# Pairing Grease with Charge on a DUF968 Domain

The target is a DUF968 domain-containing protein from the bacterium *Falsigemmobacter intermedius*. Its binding site poses a mixed chemical problem: exposed aromatic and aliphatic side chains sit close to several acidic ones, with stretches of accessible backbone between them. A binder has to cover the greasy parts without leaving the charged and polar parts unanswered. The binder here is a small helical protein of 74 residues. Structures and changes in binding alike are computer predictions; nothing here was measured in a lab.

Target sequence: MSIHPGNLTGAPRRGLKGTTRAPKQSRRKKQGKLDPDYLADVRRLPCVICDAFGFQQKTRTEAHHTFCGRFGQDKTPDRQAIPLCNGHHEGDMETGKIAIHLDKALWVDTYGPDTDFIAITQDAVARLRGET

Starting binder sequence: QSEMEKRRARVRAYVKVQEAMQDPSVTLREARRVYEEYERVNIETAGKRPSEYMRRQYEEYLARRAAAGEEEEQ

The predicted pose of the binder on its target:
Amino acid sequence: MSIHPGNLTGAPRRGLKGTTRAPKQSRRKKQGKLDPDYLADVRRLPCVICDAFGFQQKTRTEAHHTFCGRFGQDKTPDRQAIPLCNGHHEGDMETGKIAIHLDKALWVDTYGPDTDFIAITQDAVARLRGET
Amino acid sequence: QSEMEKRRARVRAYVKVQEAMQDPSVTLREARRVYEEYERVNIETAGKRPSEYMRRQYEEYLARRAAAGEEEEQ
């Protein structure tokens, strides 16, 4: 039997650590919305706006949970988070960039909907994990 | 022109507005020209004028310069 306990969650965890953790995580999760290992990997990526638009990244990457129109009142799943530096995210440590938490409308008008960057992020996490 | 190229054009124009408004050596005439180019790029690439937030930021900038005694030359 070559399966490993990872079958309990059904998540693709082959070859990467992180996935062998945490009874705490499984204790809170029933909806598939929580994935703290994914968020940790997102924080290891470059800011997706800095990369896409040629900004110099000056602050650590933060994980930003996007909004979709369908999920406006619900938190988006962790696997729909995208990597943003502070200047593009909270904007409380870096100025001069558009921070989505300070001006969502301007951010979206300038860079496009934040949800447009989910697929690129998921691909980057998969590459980071060696799954592509 | 792809959607990403349009977004990049808007980003470049936005950055120039921010640089102009934060640089005390930039004249009001130059700042106006840079902002008008940003408007043009938004209309060309997105079919709409800049957001109300950006318009307010620019108007506040003009008010600060006027309060400091700065006037456009010619």
């Amino acid at each position: 039997m070559s399966i490993h306990p990872g079958n309990l969650t059904g998540a693709p965890r082959r070859g990467l650590k992180g996935t062998t953790r945490a009874p705490k995580q499984s204790r809170r999760k029933k909806q598939g919305k929580l994935d703290p290992d994914y968020l940790a990997d997102v924080r290891r990526l470059p800011c997706v706006i800095c990369d896409a638009f040629g900004f110099q990244q000056k602050t650590r990457t933060e994980a930003h949970h996007t909004f979709c129109g369908r999920f406006g009142q619900d938190k988006t799943p962790d696997r729909q988070a995208i990597p943003l530096c502070n200047g593009h995210h909270e904007g409380d440590m870096e100025t001069g960039k558009i921070a989505i938490h300070l001006d969502k409308a301007l951010w979206v008008d300038t860079y496009g909907p934040d949800t447009d960057f989910i697929a690129i992020t998921q691909d980057a996490v998969a590459r980071l994990r060696g799954e592509t | 022109q792809s959607e990403m190229e349009k977004r990049r054009a808007r980003v470049r124009a936005y950055v120039k507005v921010q640089e102009a408004m934060q640089d005390p050596s930039v004249t009001l005439r130059e700042a106006r020209r840079v902002y008008e180019e940003y408007e043009r790029v938004n209309i060309e690439t997105a079919g709409k004028r800049p957001s109300e937030y950006m318009r307010r930021q620019y108007e506040e900038y003009l008010a600060r310069r006027a309060a400091a005694g700065e006037e456009e030359e010619q």

In the starting model, helix 1 of the binder does most of the work. Binder residues M4, R7, R8 and V11 pack on target F53, and V11 and V15 reach target F55. R7 also forms a salt bridge with target D116 and a hydrogen bond to the backbone of target Y111. Y14 packs on target I98. Farther along the binder, K48 pairs with target D109, while Y53 and M54 on helix 3 cover target L106. This design is the first reference, and each mutant is compared with the reference of its moment.

## R8Q and R10K

Q: Both positions are on helix 1. R8Q swaps a positive charge for a neutral amide, and R10K swaps one positive side chain for another. How does the double mutant fare?

A: It ranks lower than the reference, which stays in place. R8 packs on target F53 and hydrogen-bonds to the backbone of target A52; Q8 keeps the packing but loses the hydrogen bond. K10 retains R10's hydrogen bond to the backbone of target D109. Elsewhere, binder Y53 loses its packing on target D103. The missing bond at position 8 may contribute, but the two mutations were not separated.

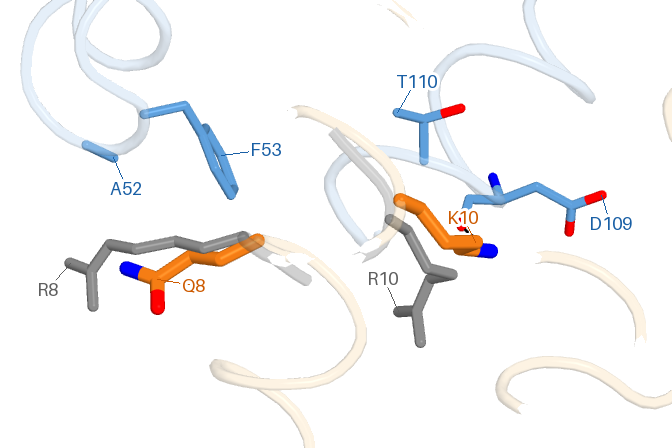
Close-up of R8Q and R10K, with the old side chains in gray, the new ones in orange and target residues A52, F53, D109 and T110 in blue. Dashes in these pictures mark polar contacts in a single prediction; the text goes by what most predictions agree on, which may be fewer bonds.

## R7N and V15A

Q: R7N puts a short, neutral side chain in the middle of helix 1, and V15A trims a hydrophobic one two turns further on. Can the interface absorb both?

A: This mutant falls far behind in the prediction, so the reference is unchanged. R7 had packed on target F53, Y111 and G112, bonded to the backbone of Y111 and paired with D116; V15 had packed on target F55. The model no longer places the binder with confidence, so no new contacts can be read. Asparagine has no charge to offer D116, which probably hurts, though V15A could share the blame.

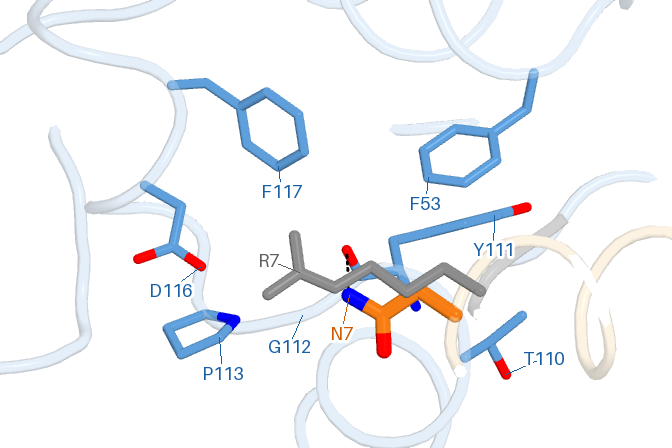
Close-up of R7N, with target residues F53, T110, Y111, G112, P113, D116 and F117.

## R7K

Q: Here only position 7 changes, and the positive charge stays. Is lysine a fair substitute for arginine?

A: Not in this design: the mutant is predicted to destabilize the complex strongly, and the reference keeps R7. Arginine's contacts with target F53, Y111, G112 and D116 have no reliable replacement, because the predicted placement is again uncertain. Since lysine is also positive, charge alone seems not to be enough in this context. Arginine's larger polar end may matter too.

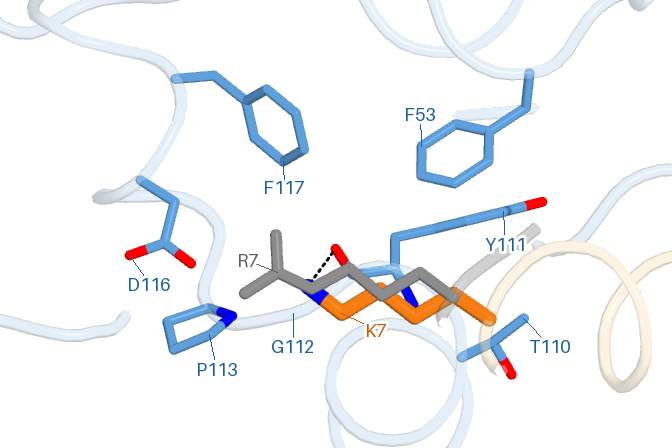
Close-up of R7K, with target residues F53, T110, Y111, G112, P113, D116 and F117.

## R7A and Y14R

Q: R7A removes nearly the whole side chain, while Y14R, two turns along the same helix, replaces an aromatic ring with a positive charge. What happens when both are made?

A: The mutant ranks far lower, and neither mutation is kept. At stake are R7's packing, hydrogen bond and salt bridge, along with Y14's packing on target I98. The model offers no trustworthy arrangement to show what replaces them. Alanine can neither pair with D116 nor cover much surface, a likely part of the problem, but this pair cannot say how much Y14R adds.

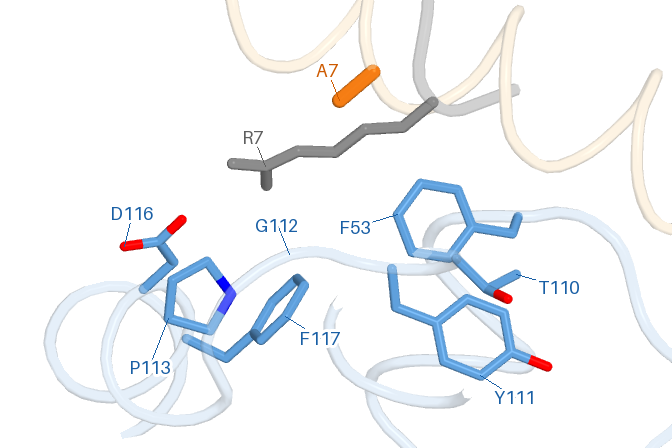
Close-up of R7A, with target residues F53, T110, Y111, G112, P113, D116 and F117.

## M54Y

Q: Position 54 lies on helix 3. The mutation exchanges a flexible hydrophobic side chain for an aromatic one with a polar hydroxyl. Does that suit its neighborhood?

A: Yes, by a wide margin: the mutant comes out far ahead in the prediction and becomes the new reference. M54 and Y54 both pack on target L106, so the partner is the same. On helix 1, binder Y14 gains a hydrogen bond to the backbone of target G96 and packing on K97, and Q18 begins to pack on G96. Binder Y53 gives up its contact with L106. A plausible reading is that tyrosine's broad ring covers L106 better than methionine does.

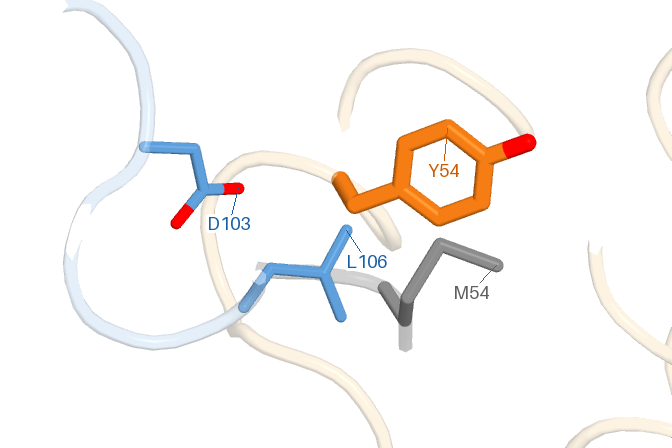
Close-up of M54Y, with target residues D103 and L106.

## R8K and N42F

Q: R8K keeps a positive charge on helix 1. N42F, on helix 2, turns a small polar side chain into a large aromatic one. Do they help together?

A: They do. The double mutant ranks higher than the reference, and both mutations are carried forward. K8 packs on target F53 just as R8 does. N42 has no lasting contact with the target, whereas F42 packs on target L106 and D109. Y14 loses its hydrogen bond to the backbone of G96. The new hydrophobic cover over L106 is the more visible change, but the pair does not show which mutation earns the gain.

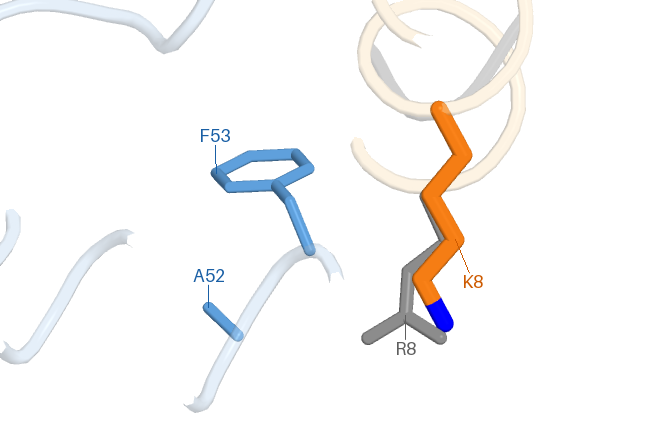
Close-up of R8K, with target residues A52 and F53.

## F42E

Q: With phenylalanine now at position 42, what if a negatively charged side chain takes its place?

A: The complex is predicted to be strongly destabilized, and F42 stays. E42 makes no lasting contact with the target, so the packing on L106 and D109 goes. The whole binding pose also shifts. R7 loses its hydrogen bond to the backbone of Y111 and its salt bridge with D116, and R10 loses its bond to the backbone of D109. Some contacts appear in exchange: Q18 bonds to the backbone of G96, Y53 packs on L106 and Y54 bonds to T110. Glutamate's negative charge is probably unwelcome near target D109.

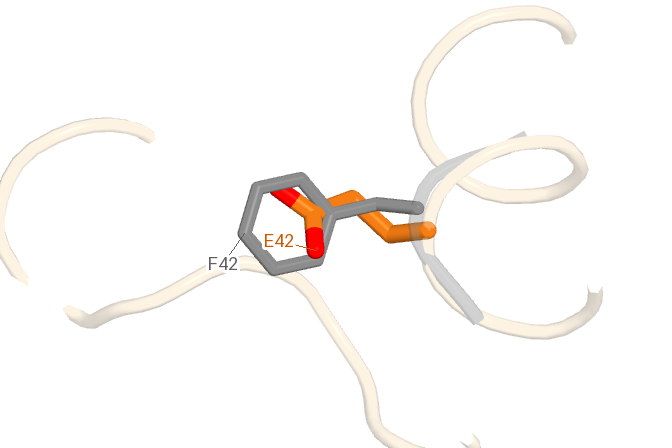
Close-up of F42E, with the old binder laid onto the new pose and no target residue close enough to be drawn.

## R10Y and K48H

Q: R10Y replaces a positive side chain on helix 1 with an aromatic one. K48H, in a loop, replaces lysine with the smaller, less reliably charged histidine. Both positions lie near target D109. Can they change together?

A: The double mutant comes out far behind, and the reference stands. R10 hydrogen-bonds to the backbone of D109 and packs on T110, while K48 packs on D109 and forms a salt bridge with it. After the swap, the prediction cannot settle on a placement for the binder. Weakening the positive charge around an acidic residue is a reasonable suspect, with the share of each mutation unknown.

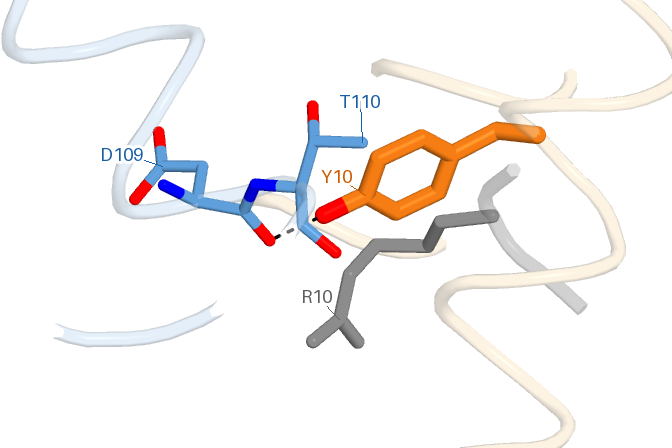
Close-up of R10Y, with target residues D109 and T110.

## A46S

Q: Position 46 is on helix 2, and the mutation adds only a small hydroxyl. Is that enough to matter?

A: Apparently not: the mutant ranks level with the reference, which is kept. A46 merely grazes target D109, and S46 has no lasting contact. With so little interaction to begin with, there is probably little to lose.

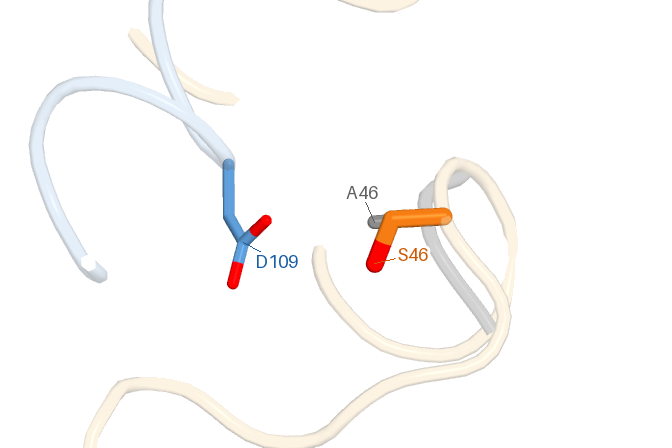
Close-up of A46S, with target residue D109.

## S51V

Q: S51 is a small polar residue in the loop before helix 3. Would a hydrophobic valine do better?

A: It ranks far lower, so serine stays. S51 hydrogen-bonds to target D103 and packs on L106. V51 still packs on L106 and adds A105, but it cannot hydrogen-bond through its side chain, and binder Y53 also loses its packing on D103. Extra greasy contact seems a poor trade for a polar partner to D103.

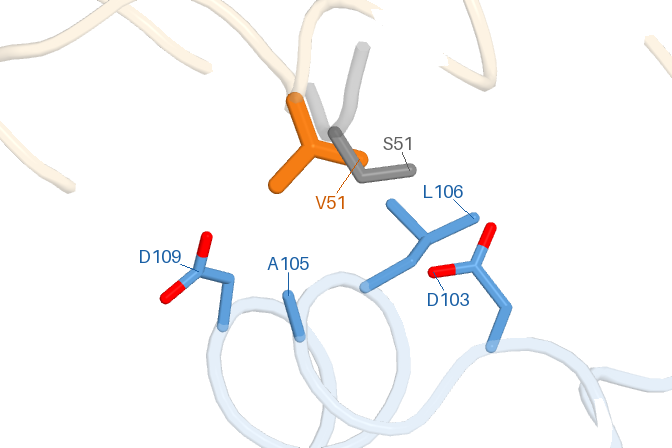
Close-up of S51V, with target residues D103, A105, L106 and D109.

## Y38V

Q: Y38 is on helix 2. What does the interface make of a smaller, purely aliphatic side chain there?

A: The mutant comes out behind in the prediction and is not adopted. Y38 has only a marginal contact with target L106, and V38 has no lasting one. Losing the ring's reach may matter, but so slight a contact does not fully explain the drop.

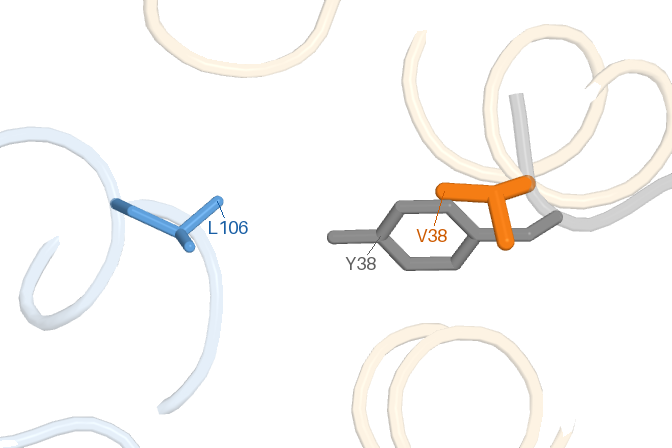
Close-up of Y38V, with target residue L106.

## Y38N and Y54M

Q: Y38N puts a small polar side chain on helix 2, and Y54M brings methionine back to helix 3. How does the reference cope without both tyrosines?

A: Badly: the double mutant is predicted to destabilize the complex by a large amount, and both tyrosines remain. N38 loses the marginal touch on target L106, and M54 no longer holds the packing that Y54 has there. Y14 moves into contact with L106, while R7 loses its hydrogen bond to the backbone of Y111. Reduced aromatic cover over L106 is a likely factor, though the two mutations cannot be told apart.

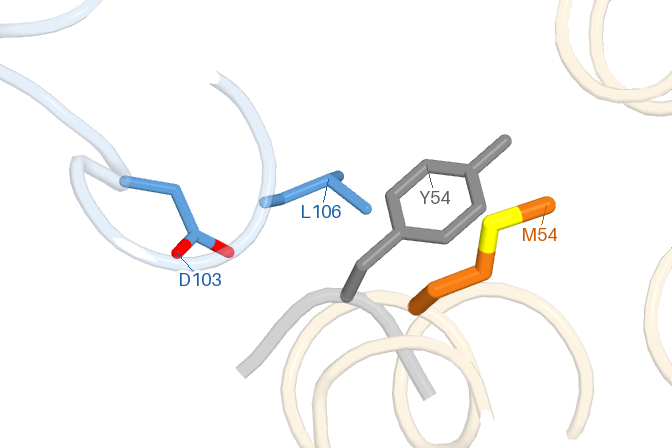
Close-up of Y54M, with target residues D103 and L106.

## R7A alone

Q: R7A appeared earlier beside Y14R. What does it do by itself, in the current reference?

A: Alone, it still ranks far lower, and R7 is retained. The arginine packs on target F53, Y111 and G112, bonds to the backbone of Y111 and pairs with D116. With alanine, the predicted placement becomes unreliable. Alanine is too small and uncharged to stand in for those contacts, which fits the size of the loss.

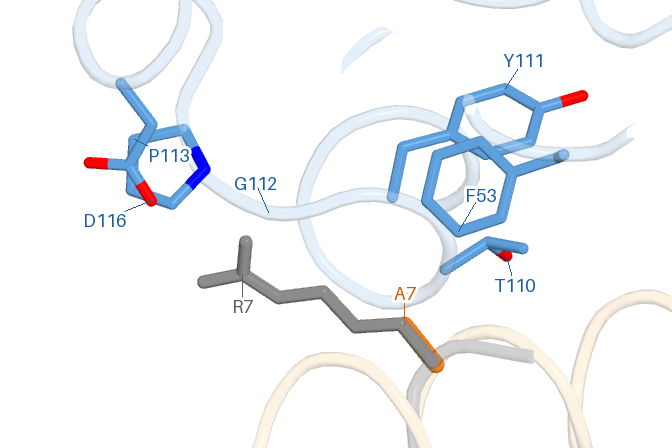
Close-up of R7A, with the mutant laid onto the reference pose beside target residues F53, T110, Y111, G112, P113 and D116.

## V11Q

Q: V11 faces the target from helix 1. Can a longer, polar glutamine take over?

A: It ranks lower, and valine stays. Both side chains pack on the same target residues, F53, F55 and Y111, so the number of partners is not the issue. R7 does lose its packing on G112. A polar amide is probably a weaker match than valine for this aromatic cluster.

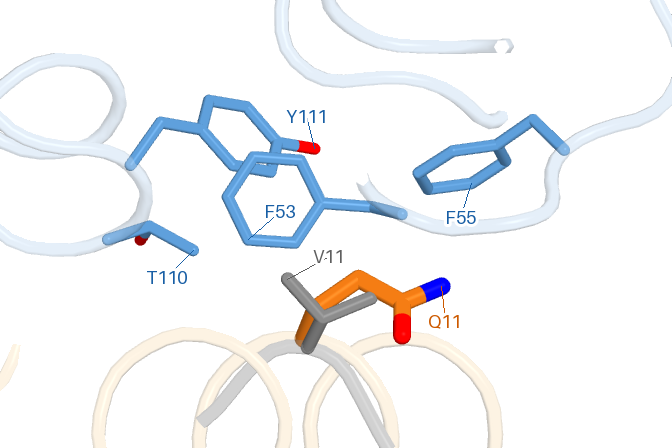
Close-up of V11Q, with target residues F53, F55, T110 and Y111.

## R7K in the current reference

Q: Lysine at position 7 was tried in the starting design. Does the same swap behave the same way now?

A: No. This time it is predicted to leave the complex about as stable as before, and the reference keeps arginine. K7 still packs on target F53 and Y111 and bonds to the backbone of Y111. It loses the packing on G112 and the salt bridge with D116, and R10 loses its packing on T110. Lysine's length and positive charge probably preserve enough here. Why the starting design was less forgiving is not clear from the contacts.

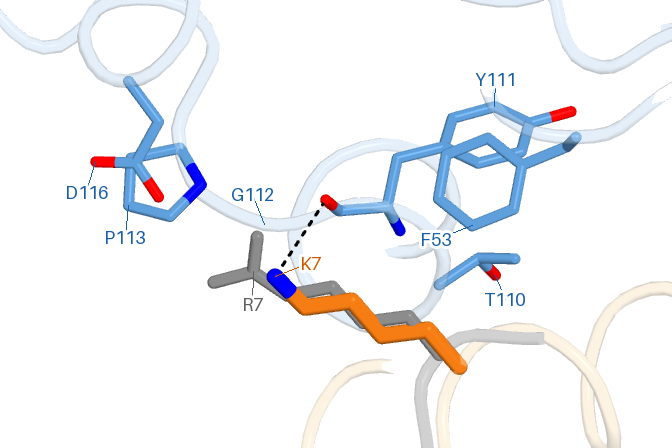
Close-up of R7K, with target residues F53, T110, Y111, G112, P113 and D116.

## R7A and K48Q

Q: This mutant removes the arginine on helix 1 and neutralizes the lysine in the loop. What is left of the interface?

A: Little that can be trusted: the mutant falls far behind, and the reference is unchanged. R7's contacts are at risk along with K48's packing and salt bridge with target D109, and the binder's placement is again uncertain. R7A alone gives a similarly large loss, so the effect of K48Q stays hidden.

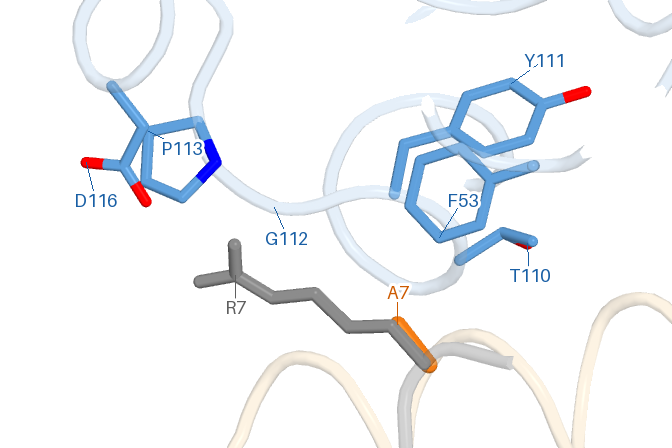
Close-up of R7A, with the mutant laid onto the reference pose beside target residues F53, T110, Y111, G112, P113 and D116.

## The best design

The overall best is the starting design with M54Y, R8K and N42F. It ranks far higher than the start, and its interface is predicted with confidence.

Final binder sequence: QSEMEKRKARVRAYVKVQEAMQDPSVTLREARRVYEEYERVFIETAGKRPSEYYRRQYEEYLARRAAAGEEEEQ

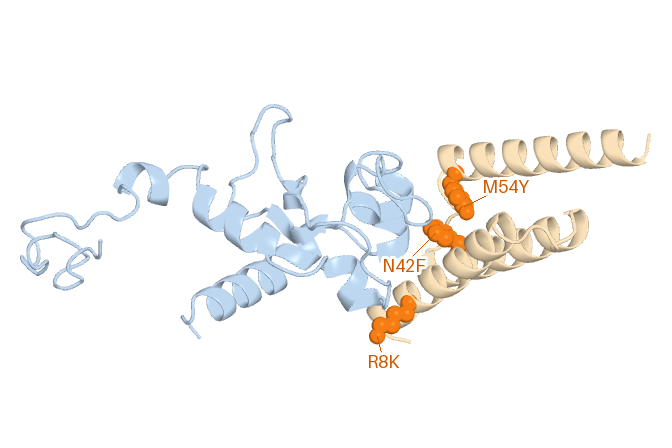
The whole final complex, with the target in pale blue, the binder in pale orange and the side chains that differ from the start as orange spheres.

## What this target wants from a binder

The predictions favor a helix 1 that combines positive charge with hydrophobic cover. Position 7 is the clearest case: it wants a long, positive side chain that can lie against target F53 and Y111 and bond to the backbone of Y111. Arginine is the safer choice, since lysine holds up only in the improved design, and alanine fails even there. Position 11 favors a hydrophobic side chain against F53, F55 and Y111, with glutamine costing something.

Around target L106, aromatic side chains do well. Tyrosine at position 54 is strongly favored over methionine in the one direct test. Phenylalanine at 42 is part of a winning pair, and glutamate there is clearly worse. Tyrosine at 38 beats valine, for reasons the contacts only partly show. Position 51 favors a small polar residue that can bond to D103, even with L106 nearby.

Near target D109, positive side chains at positions 10 and 48 look sensible, but they were only changed alongside other residues, so that advice is tentative. The same caution applies to Y14 and V15. At position 8, lysine is acceptable within a winning pair, while glutamine appears in a losing one. Position 46 seems tolerant of a small change. Above all, the predictions advise against stripping the charge from position 7, putting a negative charge at 42, or trading the polar side chain at 51 for a greasy one.